Engineer: The surface in question is a patch of strands and loops on a CULT domain-containing protein from Myxococcota, covered by a 65-residue minibinder.

Target: MLLDRERDRRSAPATIDKTADDEGEHSLVCIVCEHRISDTSHRIEMAGAHEHTFVNPNGIVHHIGCFNAAPGCGYVGDTETAFSWFPGWTWQVAVCGKCRALVGWIFRNAGEQFHGLILAALRET

Starting binder: MTEIDRAFLAQYEQEMIDLVKQRIAAGIDAERHKRILARFRAASPKRRVRMIKHYLFGPGDPELQ

Backbone model:
Amino acid sequence: MLLDRERDRRSAPATIDKTADDEGEHSLVCIVCEHRISDTSHRIEMAGAHEHTFVNPNGIVHHIGCFNAAPGCGYVGDTETAFSWFPGWTWQVAVCGKCRALVGWIFRNAGEQFHGLILAALRET
Amino acid sequence: MTEIDRAFLAQYEQEMIDLVKQRIAAGIDAERHKRILARFRAASPKRRVRMIKHYLFGPGDPELQ
């Protein structure tokens, strides 16, 4: 049921409305060339959070967000099974499909996948 | 090597060398980084892609498998 009638959208149809989560999709584009990488409707949580900060063994820091799809990506090299930040998930480097700038990683496990996208590599539009 | 791999190599090859040299000069794991630089300079393009991937962007790096 809607809070106040419906029509009002703070209140869209589904009566039990998720307007806070459906504030409208916004594209997430490559900060270098503005190629569309993903959008805000694809945000998910993995391991209890959407955002993660990882430091690799060489001291390089990556701040990522987790997404269930990133259709604008291309992928570099082979899939790797060792040393994944998400235990049990293989990883492969993901780049912008147009300009090839680094945008993150794809993680795969038993037919499931998600992307860890470097948030500083994207701009919300 | 794919076209995407070649573009990745072209973009990051010099950045990898420069960073490794900076760490050697700063004394940060200098012997390890000297080994990394020597291996990188001797590596095929395909191997260089893998080394860059692991060094700059990989979650693990036991000397860039």

Analyst: Binder helix 1 lies along target V76, R100 and L102. Helix 3 and the following loop reach target N56, N58, E80 and the tryptophans W85, W91 and W105. All structures and outcomes here come from prediction, not measurement, and real binding may differ.

Engineer: Would Y12M, in helix 1, be a gain or a loss for binding?

Analyst: A large predicted loss. Y12 hydrogen-bonds to the backbone of target L102, while the methionine variant cannot be placed reliably. A flexible chain may be a poor substitute for the ring.

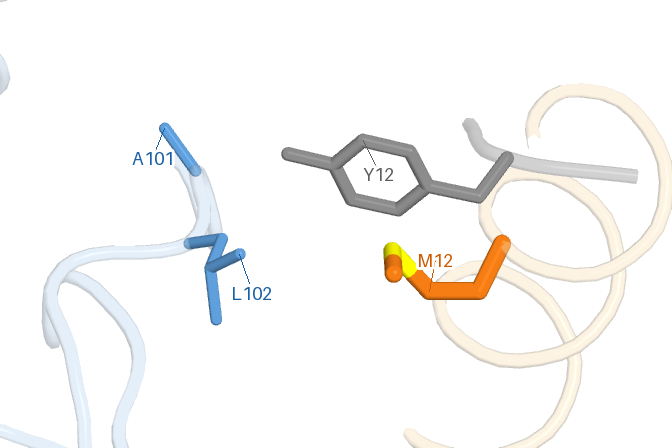
Y12M beside target A101 and L102, with the old side chain gray, the new one orange and target residues blue. Throughout, dashed lines are the polar contacts of just the one model drawn; only those that persist from model to model count as bonds in the text.

Engineer: What is the expected outcome of K53H with Y55K, in helix 3?

Analyst: Probably much weaker binding. K53 forms a salt bridge with target E80, bonds to the D78 backbone and lies against W91 and V93; Y55 rests on target N58. No dependable binding mode remains. Histidine lacks lysine's reach and steady charge, but either mutation could be responsible.

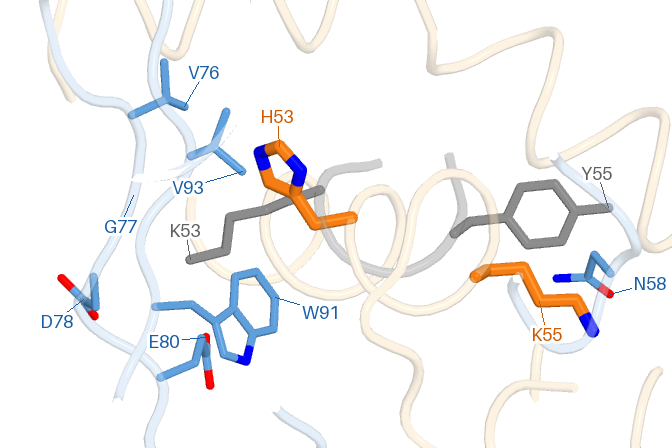
K53H and Y55K with target N58, D78, E80, W91 and V93.

Engineer: Is D5F, in helix 1, predicted to be the better binder?

Analyst: No, predicted far worse. D5 hydrogen-bonds to the backbone of target G77, which phenylalanine's side chain cannot do, and the variant's placement becomes uncertain.

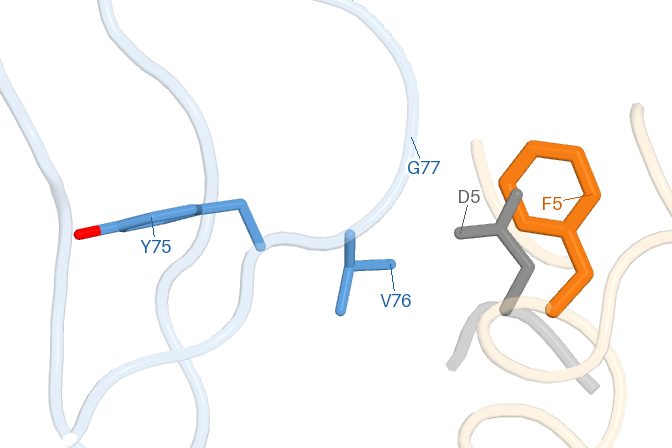
D5F laid onto the earlier design's pose, near target Y75, V76 and G77.

Engineer: Is binding gained or reduced with L56F, in helix 3?

Analyst: Gained, by prediction, so this becomes the current lead. Like leucine, F56 contacts target I60 and bonds through its backbone to H62; it adds a backbone bond to target N56. The broader ring may sit better against I60.

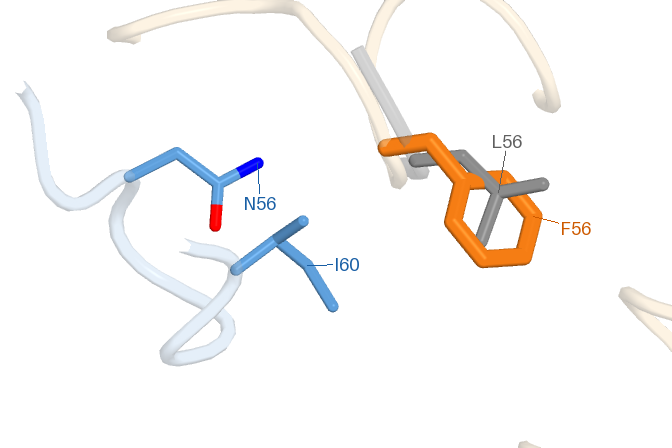
L56F beside target N56 and I60.

Engineer: Is H54A, in helix 3, better, worse or the same as the current lead?

Analyst: Much worse, as modelled. H54 hydrogen-bonds to target E80 and leans on W91, whereas alanine only grazes N56 and N58. Binder K53 and P59 also lose some packing, suggesting that the histidine supports its neighbors.

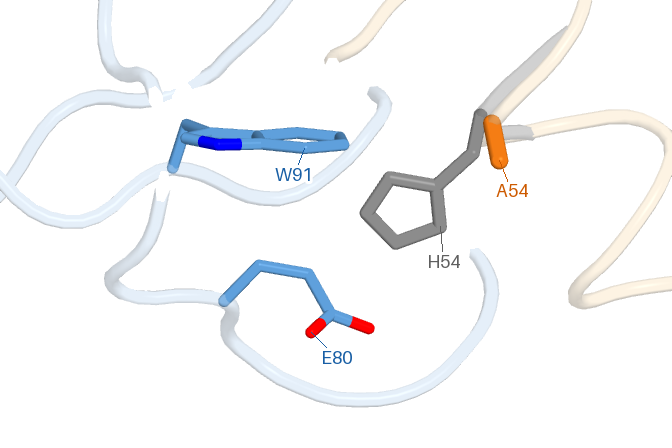
H54A beside target E80 and W91.

Engineer: Would D5L with R23A, both in helix 1, be a gain or a loss?

Analyst: A large predicted loss, with no trustworthy placement. Both side chains give up hydrogen bonds to the target backbone, D5 at G77 and R23 at N58. Their shares cannot be separated.

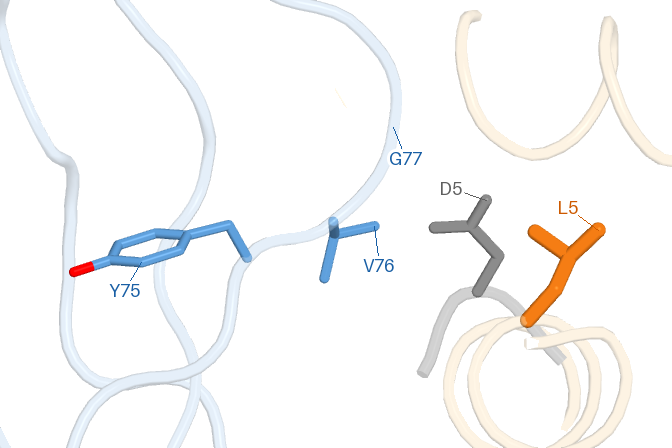
D5L laid onto the earlier design's pose, near target Y75, V76 and G77.

Engineer: What is expected of F8L, in helix 1?

Analyst: Probably greatly diminished binding. F8 sits against target V76, and the leucine variant finds no convincing position. Being hydrophobic seems insufficient without the ring's size or shape.

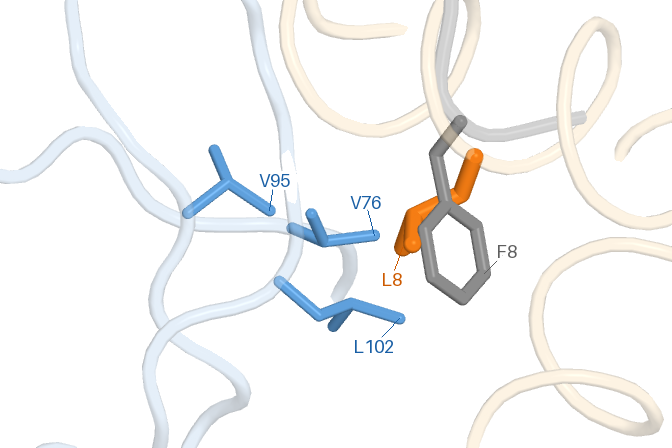
F8L laid onto the earlier design's pose, near target V76, V95 and L102.

Engineer: Is I4E, near the start of helix 1, the better binder?

Analyst: No, predicted worse. I4 nestles against target G74, V76 and R100; glutamate merely brushes that area. It forms no salt bridge with R100, so nonpolar packing appears more useful here.

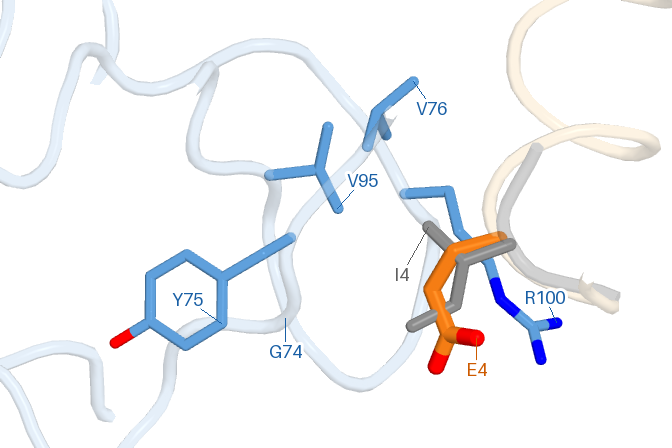
I4E among target G74, Y75, V76, V95 and R100.

Engineer: Is binding gained or reduced with D5V?

Analyst: Sharply reduced in the prediction, with no reliable arrangement on the target. Valine is near aspartate in size but cannot make its bond to target G77, which points to lost polarity more than bulk.

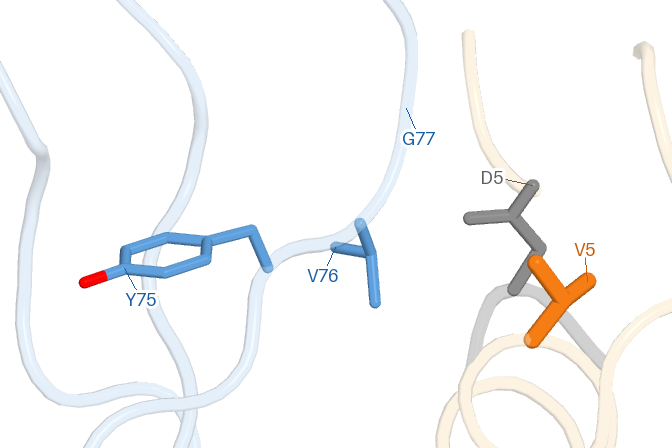
D5V near target Y75, V76 and G77.

Engineer: Is D5A with R50Y, in helices 1 and 3, better, worse or the same?

Analyst: Predicted much worse. A5 keeps no stable target contact, and position 50 only skims target E80 with either residue. Binder F8, Y12 and F57 pick up contacts, while I4 leaves target V76. The missing G77 bond fits the other D5 results, though R50Y may contribute.

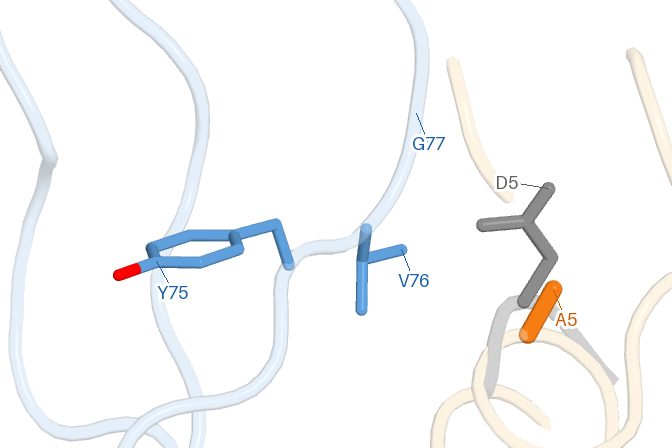
D5A near target Y75, V76 and G77.

Engineer: Would P59M, in the loop after helix 3, be a gain or a loss?

Analyst: A predicted loss. Proline lies against target F83, S84, W85 and W91; methionine keeps these and reaches W105 and F107. The contacts don't explain the loss, though a long, flexible chain may be costly to fit among these rings.

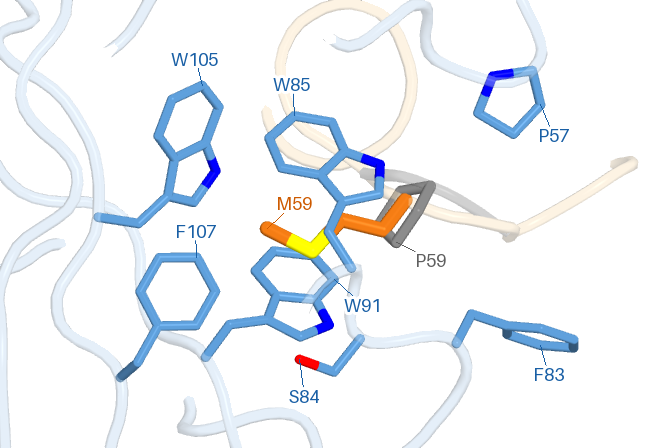
P59M among target F83, S84, W85, W91, W105 and F107.

Engineer: What is the expected outcome of K53I with Y55A?

Analyst: Probably diminished binding. I53 packs with target V76, W91 and V93 but forfeits the E80 salt bridge and D78 bond. A55 keeps its backbone bonds to target N56 and N58 but no longer rests on N58. Either loss could matter.

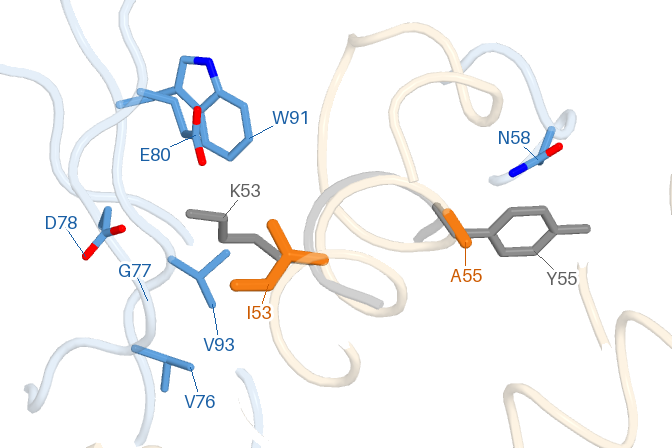
K53I and Y55A with target N58, V76, D78, E80, W91 and V93.

Engineer: Is R39K with Y55F, in helices 2 and 3, the better binder?

Analyst: Yes, predicted better, and both mutations join the current lead. Position 39 has no lasting target contact either way. F55 retains tyrosine's backbone bonds and its packing with target N58, while binder K53 slips off W91. These contacts leave the gain unexplained.

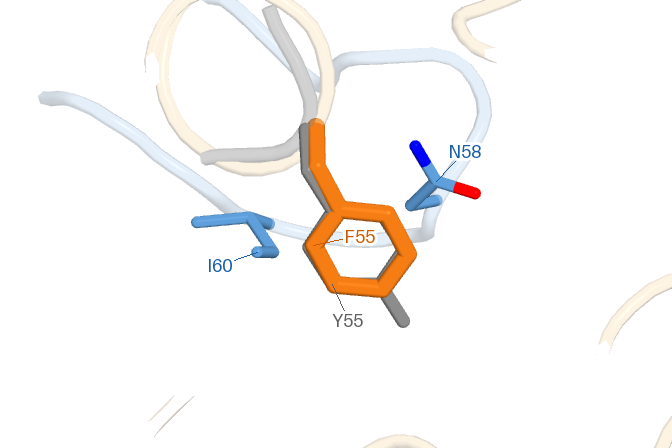
Y55F beside target N58 and I60.

Engineer: Is binding gained or reduced with Y12F plus P59A?

Analyst: Gained, as computed, and both are carried forward. Y12 by now hardly meets target L102, whereas F12 packs against it. A59 touches fewer residues than proline but makes a backbone-to-backbone hydrogen bond with target F83, plausibly using the amide hydrogen that proline lacks. Binder D61 also bonds to target N58 and K53 regains W91, though F56 loses its N56 bond. Neither mutation can take sole credit.

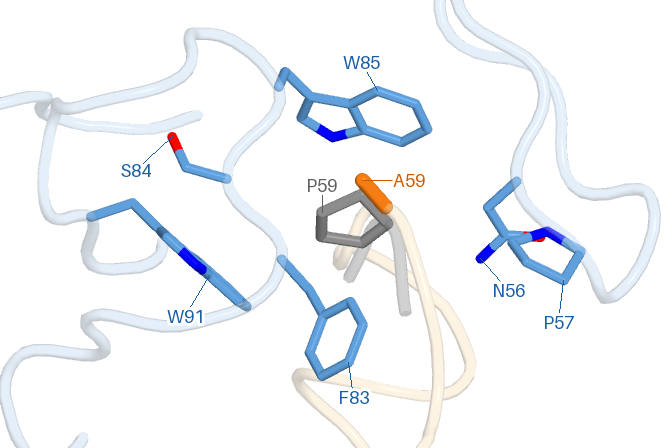
P59A among target N56, P57, F83, S84, W85 and W91.

Engineer: Is F55Y better, worse or the same as the current lead?

Analyst: About the same in the prediction, so F55 stays. Both rings make the same contacts with target N56 and N58, although binder D61 loses its N58 bond. The hydroxyl seems to matter little, so the earlier paired gain cannot simply be assigned to removing it.

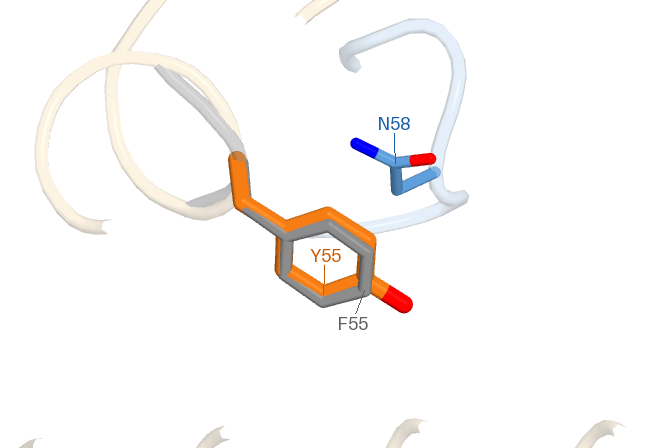
F55Y beside target N58.

Engineer: Would R50A with F56L be a gain or a loss?

Analyst: A large predicted loss. A50 gives up arginine's packing with target E80. L56 bonds through its backbone to target N56 and H62 but leaves I60, and binder K46 loses a salt bridge to target D78. This agrees with the earlier preference for F56, though R50A may share the blame.

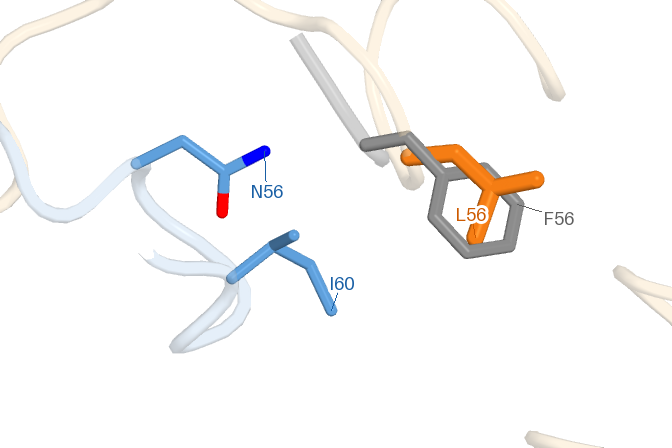
F56L beside target N56 and I60.

Engineer: Which design is best overall?

Analyst: The one carrying Y12F, R39K, Y55F, L56F and P59A. It is predicted to bind far better than the start, with a confidently modelled interface.

Final binder: MTEIDRAFLAQFEQEMIDLVKQRIAAGIDAERHKRILAKFRAASPKRRVRMIKHFFFGAGDPELQ

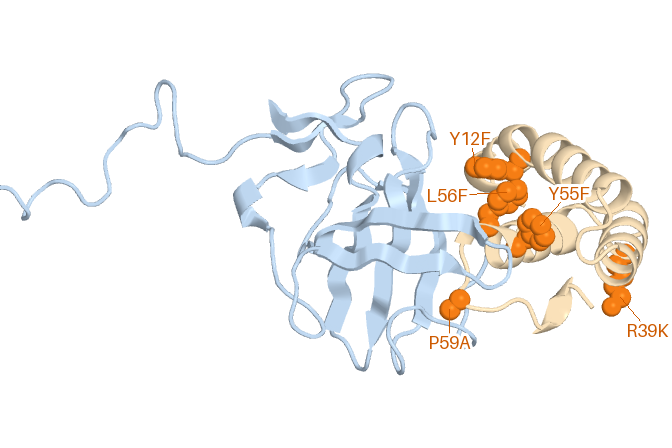
The final complex, target pale blue and binder pale orange, with side chains that differ from the start as orange spheres.

Engineer: What does this target want from a binder?

Analyst: In helix 1, the predictions favor nonpolar I4 and aromatic rings at 8 and 12 against target V76 and L102, with D5 bonding to the G77 backbone. In helix 3, they favor K53 and H54 around target E80 and W91, either ring at 55 on N58, and F56 against I60. Binder F57, never varied, packs with target H62, L102 and W105. Backbone bonds from binder 55 through 59 run along the site, and small alanine appears to suit 59.

The predictions argue against nonpolar replacements for D5, glutamate at 4, removing the rings at 8, 12 or 54, and methionine at 59. Giving up K53's charge also looks unfavorable, though that evidence comes only from paired mutations.